The binder covers a surface of an adhesin domain-containing protein from Propionibacteriaceae that has two distinct parts: a leucine-rich stretch of short helices and loops, and a row of strand ends and turns rich in glycine, alanine and serine.

Target sequence: MSIQATGRRVRLIADPSVASVMVEGEHTRRRRGTTIQIICEGHLAPDLSGLLRLKMPRTTEDLKDLGLGREIVIRVNPQLAVDVEVSGGALHSEGIEELGILRTTACAAQLADVRHIRSGLVQAGSTTVRGSFDTGHSQIRVESGNLTVRLTAEANVAVRATSHNGIVSWPEPGDTDEYVVGNGSARLDLSVLVGHIAVRHV

Starting minibinder, 72 residues in three helices: DIDMEMINRNPAGKKLYDELKDFFSRIGDLISEGKREAGGEERRELDAIEEDANFLSDQVPYLVVRNILRAQ

The two are predicted to dock like this:
């Protein structure tokens, strides 16, 4: 299951009552082998390579063309593996316990009920993830932004975090780059190039 | 916590920052203009656009810094 959105506010919800995926809002659905792909395009697409191609809006009708103010709701059967890419928008996720790829750019992301993120990349923006992180090896890298990890009561994970130009805030005071909850059988690796990492208990 | 000093010291970064802030300022002007004449459903649409625009505007420093880092 792959979700790609540009210039949209995305609400992603686990729903065991849907067969695979149900989408409320303008989108394109396409099958690529065994993967269902949901594509949601807006007209606000910041250039990630350093060249900005924004057209200045002239009228109130141009605002609608940018994709702003248009939420898309995606309900996914929780048995599906989910990859998510969001550019120039927002992501709110509930009940998606297993993510393969998570990529965001110029996007604020809030994800709840997370157990595992195989590969997370936040290229620009603020991200909050809440969950137990009690399965496998999770990785989240931030190029420019803030990352908050909220560990739930069910957390069972060894968390390692570094910030190249910024700070790391742990739930307990101390000079450490690792924080263990439970027996630490799972792993969560965090890094930020420019910005702040905060690890907290819910 | 993005230090604006990094942006201000980089001429291309400062230019991009100013261009993005001008873009969101123009959006704000259009929203204000539209709200003078709007009511009911149209006003609610403008409120939703405003909320998203303000949210994205808050990401501008991070986006500019990321652009500076990739240009090196």

Binder helix 2 lies along the leucine-rich stretch, around target L52, M56 and L63. Helix 3 runs past target K64 and R9, then crosses the turns bearing target A124, S144 and V194. All structures and outcomes here come from a predictive model, not from measurement, and real binding may differ.

Each round compares a variant with the reference, the best design so far, beginning with the starting sequence. Residues belong to the binder unless marked as the target's.

## Round 1: L20Y

Problem: L20, in helix 2, rests against target L52. How does L20Y fare?

Solution: It scores above the reference and is carried forward. Tyrosine keeps that contact, reaches target L54 and hydrogen-bonds to the backbone of target L52. The gain probably comes from pairing a broad ring with a hydroxyl.

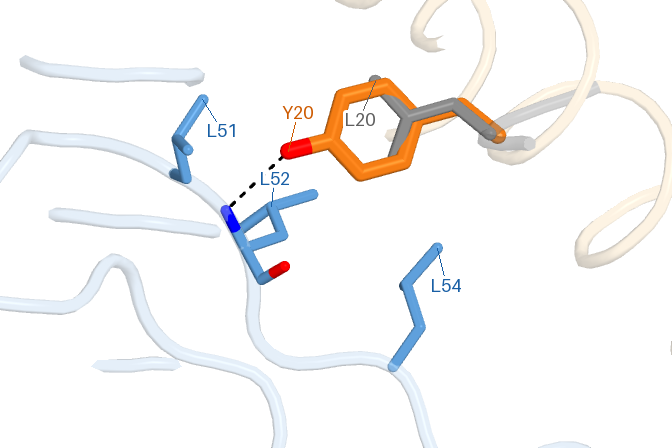
L20Y is shown with the old side chain in gray, the new one in orange and target L51, L52 and L54 in blue. In every panel, a dashed line is a polar contact in that particular model; a bond that most other predictions lack is treated as absent in the text.

## Round 2: F23M

Problem: F23, in helix 2, nestles among target L44, L54, K55, M56, P57 and L66. What does F23M do?

Solution: The calculation disfavors it, so F23 stays. Methionine retains only target L54 and M56, suggesting that a flexible chain fills this largely nonpolar site less well than a ring.

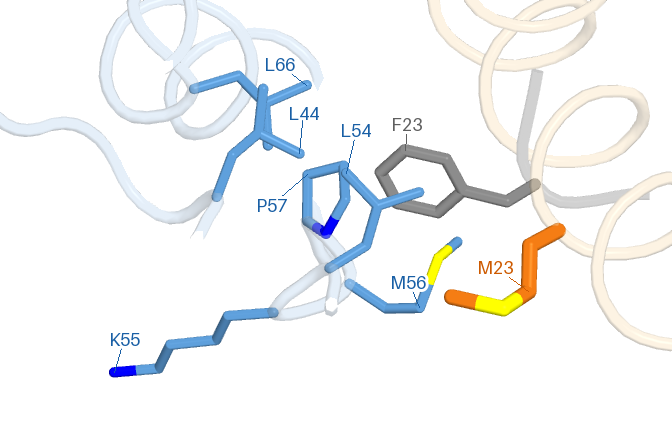
F23M is shown among target L44, L54, M56, P57 and L66.

## Round 3: E51F+R70Q

Problem: In helix 3, E51 forms a salt bridge with target R9, and R70 grazes target S49. What follows from E51F+R70Q?

Solution: The pair scores far below the reference and is dropped. F51 hardly meets target R9, while Q70 skims target S49 and E143. The lost charge pairing is the likeliest cause, though neither substitution is tested alone.

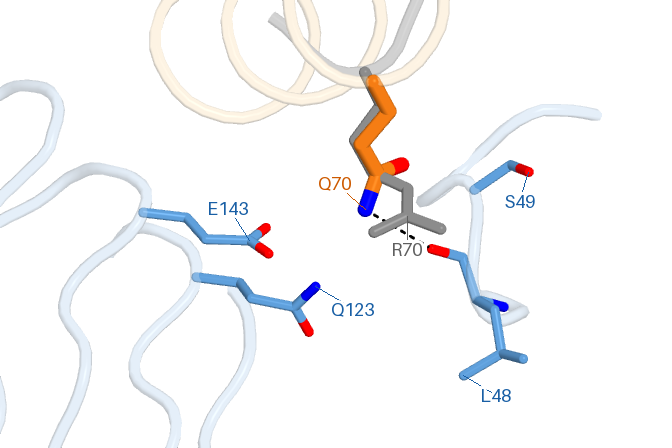
R70Q appears with target L48, S49, Q123 and E143.

## Round 4: I49K+L56M

Problem: In helix 3, I49 touches target L68, and L56 meets target L44, L52 and G88. How does I49K+L56M compare?

Solution: It scores about level, and the reference stands. Lysine still lies against target L68 and hydrogen-bonds to its backbone, while methionine keeps target L44 and G88. Both long chains seem able to replace much of the original packing.

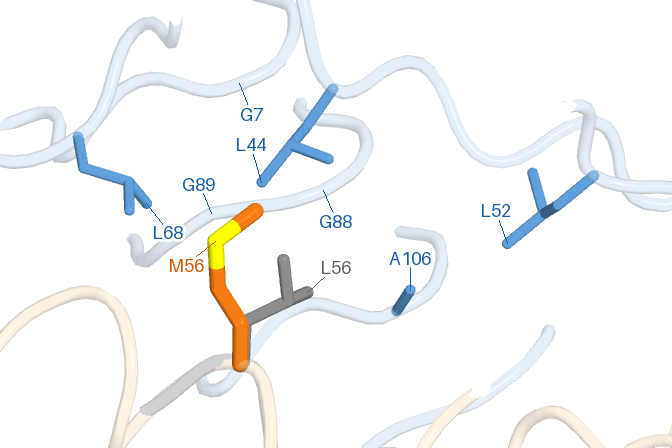
L56M is drawn near target L44, L52 and G88.

## Round 5: Y62N

Problem: Y62, in helix 3, covers target A124 to S126 and S144 to N146, hydrogen-bonding to target S144 and N146. What is the effect of Y62N?

Solution: It is strongly disfavored and set aside. Asparagine touches only target A124, and both hydrogen bonds disappear. It is probably too small and polar to cover these turns.

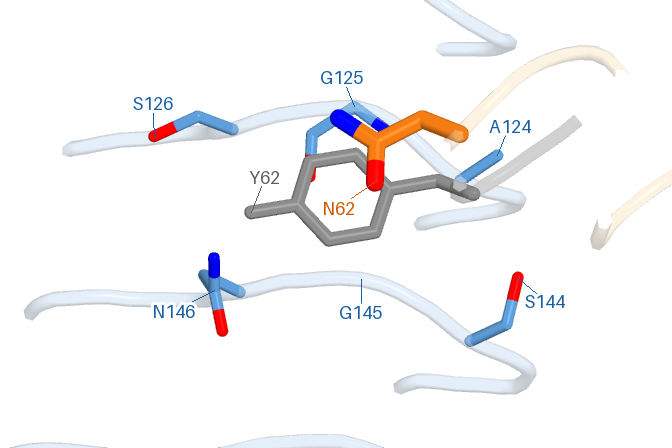
Y62N is shown beside target A124 to S126 and S144 to N146.

## Round 6: L46I+L63H

Problem: In helix 3, L46 brushes target L63, while the binder's own L63 sits against target L52, A106 and A124. Where does L46I+L63H land?

Solution: It scores far below the reference, so both leucines remain. I46 has no consistent contact, and the binder shifts, with H63 against target P46, D47 and L48 and hydrogen-bonded to backbone there. Histidine may suit the original nonpolar site poorly, but this pair cannot isolate its effect.

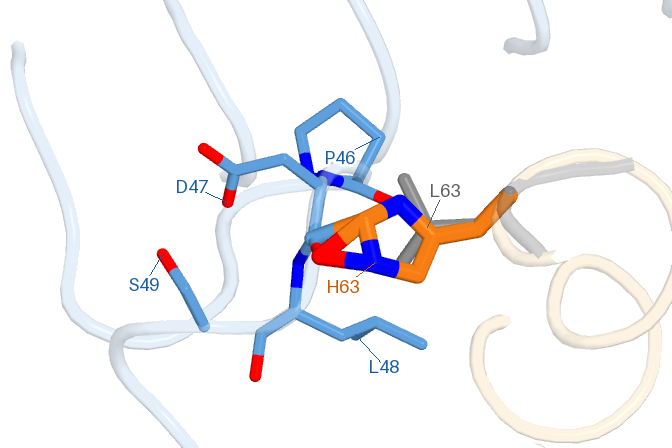
L63H appears with target P46 to S49, the old binder overlaid on the new pose.

## Round 7: L63N

Problem: Binder L63 bridges target L52, A106 and A124. What happens with L63N alone?

Solution: The calculation strongly disfavors it, and it is not kept. Asparagine contacts target L48 instead. Since it is close to leucine in shape, the loss of nonpolar surface is the likely cost.

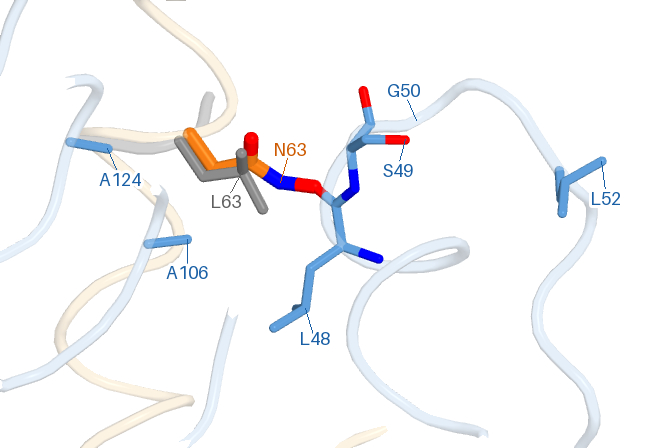
L63N is drawn with target L48, L52, A106 and A124.

## Round 8: L63T

Problem: L63T puts a short, branched side chain in place of the leucine facing target L52, A106 and A124. How does it do?

Solution: This variant scores far below the reference and is discarded. The binder shifts, and threonine only grazes target P46 and A106. Leucine apparently helps hold helix 3 in position.

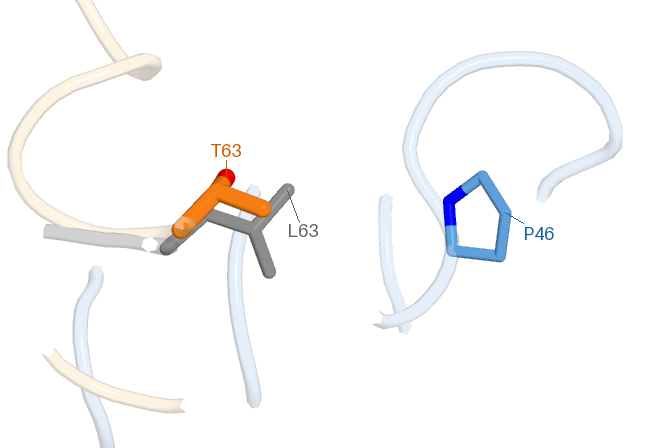
L63T appears near target P46, with the old binder superimposed on the new pose.

## Round 9: E19Q+D52Y

Problem: E19, in helix 2, skims target L54. D52, in helix 3, forms a salt bridge with target R9, touches target L68 and hydrogen-bonds to the backbone of target G69. What does E19Q+D52Y bring?

Solution: The pair is strongly disfavored and dropped. Q19 makes no lasting contact. In a shifted pose, Y52 lies on target L68, G88 and G89, hydrogen-bonding to the backbone of the last. As in round 3, a lost bridge to target R9 is a plausible but unisolated cause.

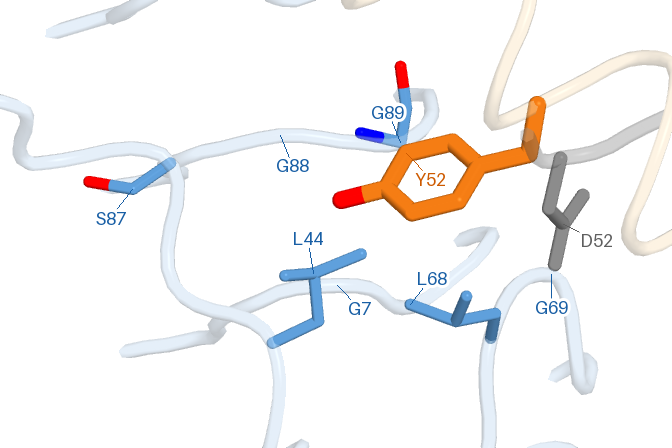
D52Y is shown with target L68, G69, G88 and G89.

## Round 10: F23H

Problem: F23 contacts target L44, L54 to P57 and L66. How does the smaller, more polar ring of F23H compare?

Solution: The two score about the same, and F23 is retained. Histidine keeps only target M56, and R26 loses its hydrogen bonds to the target backbone, although L46 and I49 gain contacts. Ring shape may matter, but the contacts do not explain why histidine is tolerated when methionine is not.

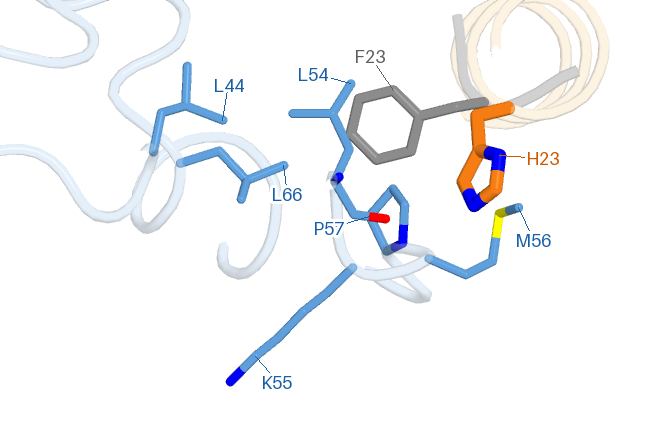
F23H is drawn among target L44, L54, M56, P57 and L66.

## Round 11: I49H+A53I

Problem: In helix 3, I49 leans on target L68, which A53 only just reaches. What comes of I49H+A53I?

Solution: It scores far below the reference and is abandoned. The binder cannot be placed reliably, so contacts offer no explanation. Crowding near target L68 is one possibility.

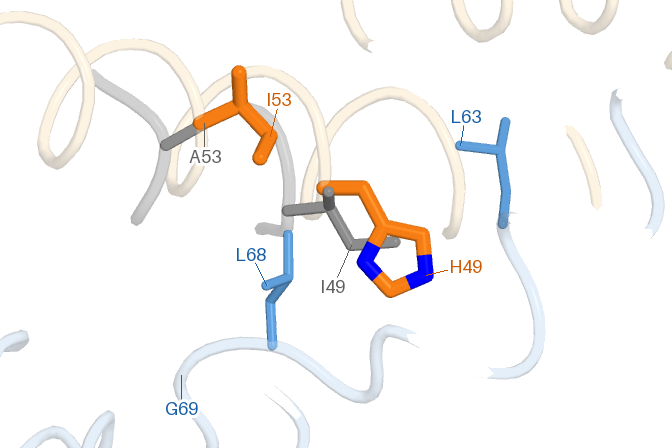
I49H+A53I is shown with target L63, L68 and G69.

## Round 12: D3H

Problem: D3, in helix 1, makes glancing contact with target V194. What does D3H change?

Solution: The calculation favors it, and it joins the reference. Histidine lies against target G145 and V194, hydrogen-bonding to their backbones and to target S144. The ring probably anchors helix 1 to turns that aspartate hardly engages.

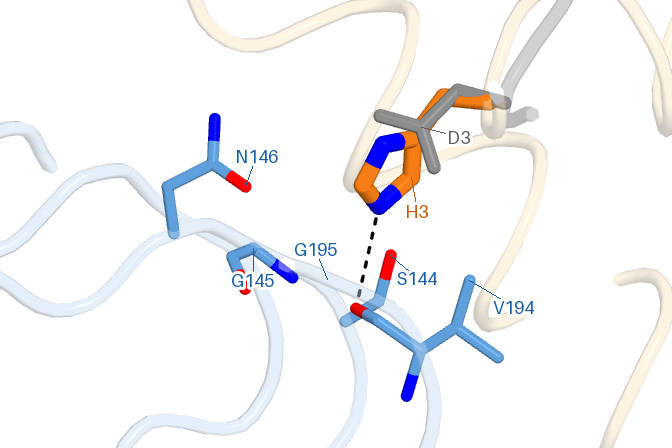
D3H appears beside target S144, G145 and V194.

## Round 13: G34L+F55L

Problem: G34, in helix 2, scarcely meets target T60, and F55, in helix 3, rests on target R9 and H92. How does G34L+F55L fare?

Solution: The pair scores above the reference, and both are carried forward. L34 contacts target T59, while L55 only brushes target R9, A90 and A108. Helix 2 also changes partners, with Y20 gaining target L48 and F23 gaining target L51. Replacing glycine may steady that helix, but neither substitution can be credited alone.

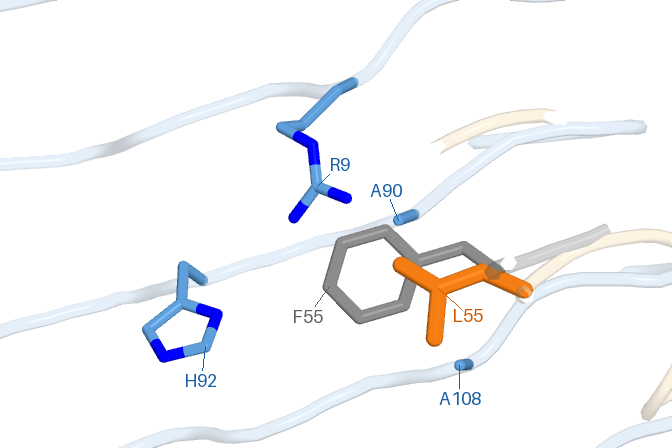
F55L is drawn with target R9, A90, H92 and A108.

## Round 14: Y62L

Problem: Y62 spans the turns around target G125 and G145, with hydrogen bonds to target S144 and N146. What is the result of Y62L?

Solution: It scores roughly even with the reference, which keeps Y62. Leucine covers target G125, S126 and G145 and preserves the backbone hydrogen bond to target S144. Set beside Y62N, this suggests that nonpolar bulk matters more than the bond to target N146.

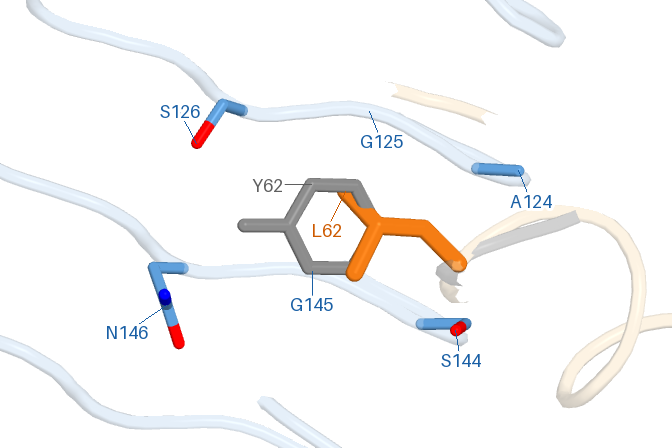
Y62L is shown against target A124 to S126 and S144 to N146.

## Round 15: A53S

Problem: A53 lightly touches target L68. What does adding a hydroxyl through A53S do?

Solution: The calculation has no clear preference, so alanine stays. Serine makes the same faint contact, probably because both side chains are too short to engage the target much.

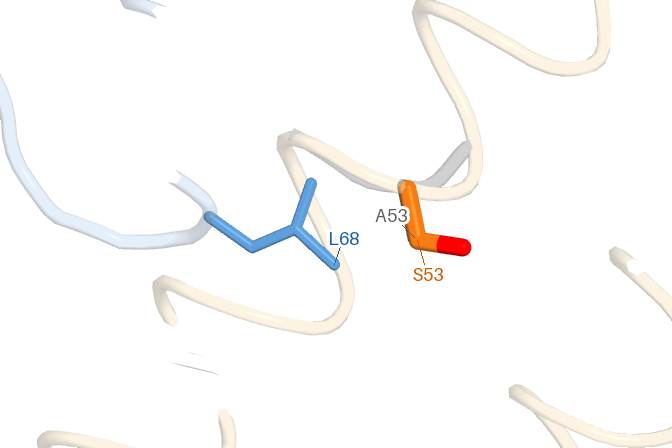
A53S appears next to target L68.

## Round 16: L30I

Problem: L30, in helix 2, lies against target P57, R58 and L63. Where does L30I land?

Solution: It scores on a par with the reference and is not adopted. Isoleucine meets target M56 instead, so one nonpolar contact may compensate for the others.

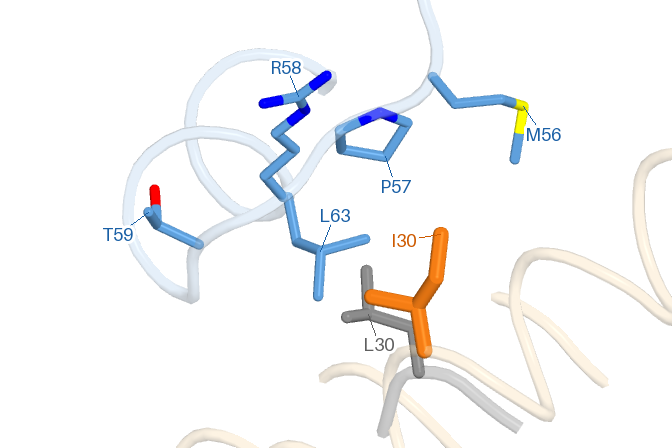
L30I is drawn with target M56 to T59 and L63.

## Round 17: R26L

Problem: R26, in helix 2, now rests on target M56. How does removing its charge with R26L turn out?

Solution: The outcome is essentially unchanged, and R26 remains. Leucine also contacts target M56, suggesting that arginine contributes mainly its hydrocarbon portion here.

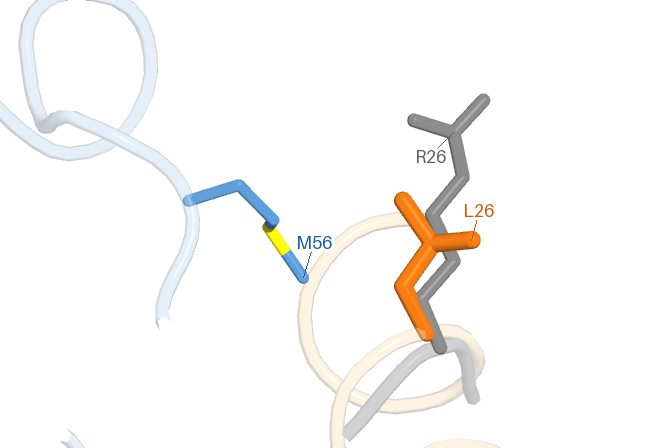
R26L is shown beside target M56.

## Round 18: L16F

Problem: L16, in helix 2, grazes target L52. What follows from L16F?

Solution: It is neither favored nor disfavored, and the reference stands. Phenylalanine finds no stable contact, so this position probably lies at the margin of the interface.

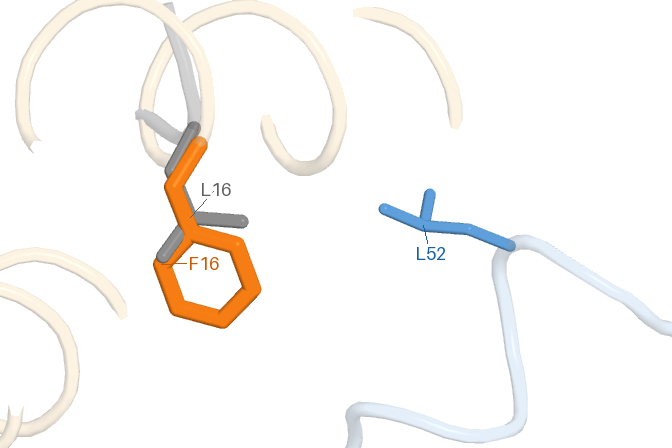
L16F appears with target L52.

## What this target asks of a binder

The best design carries D3H+L20Y+G34L+F55L and scores far above the start, with a confidently predicted interface.

Its sequence: DIHMEMINRNPAGKKLYDEYKDFFSRIGDLISELKREAGGEERRELDAIEEDANLLSDQVPYLVVRNILRAQ

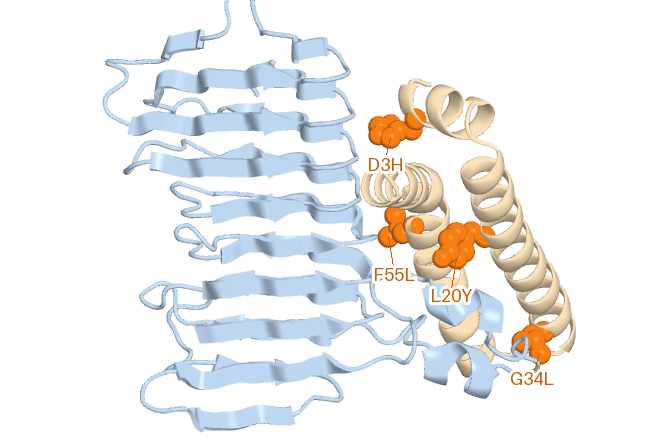
The final complex shows the target in pale blue, the binder in pale orange and the side chains of D3H+L20Y+G34L+F55L as orange spheres.

Along the target's leucine-rich stretch, the predictions favor a largely nonpolar face on helix 2, with tyrosine at 20 and a ring at 23, where histidine is tolerated but methionine falls short. Leucines at 34 and 55 are favored as a pair. Positions 16, 26, 30 and 53 accept the single substitutions tried.

Across the target's turns, the predictions favor histidine at 3 for hydrogen bonding, a bulky tyrosine or leucine at 62, and leucine at 63 against target A106 and A124. Acidic residues at 51 and 52, facing target R9, also appear worth keeping, though that evidence comes from paired substitutions. For predicted binding, the changes to avoid are asparagine at 62, polar side chains at 63, aromatic replacements for those acids, and the combination I49H+A53I.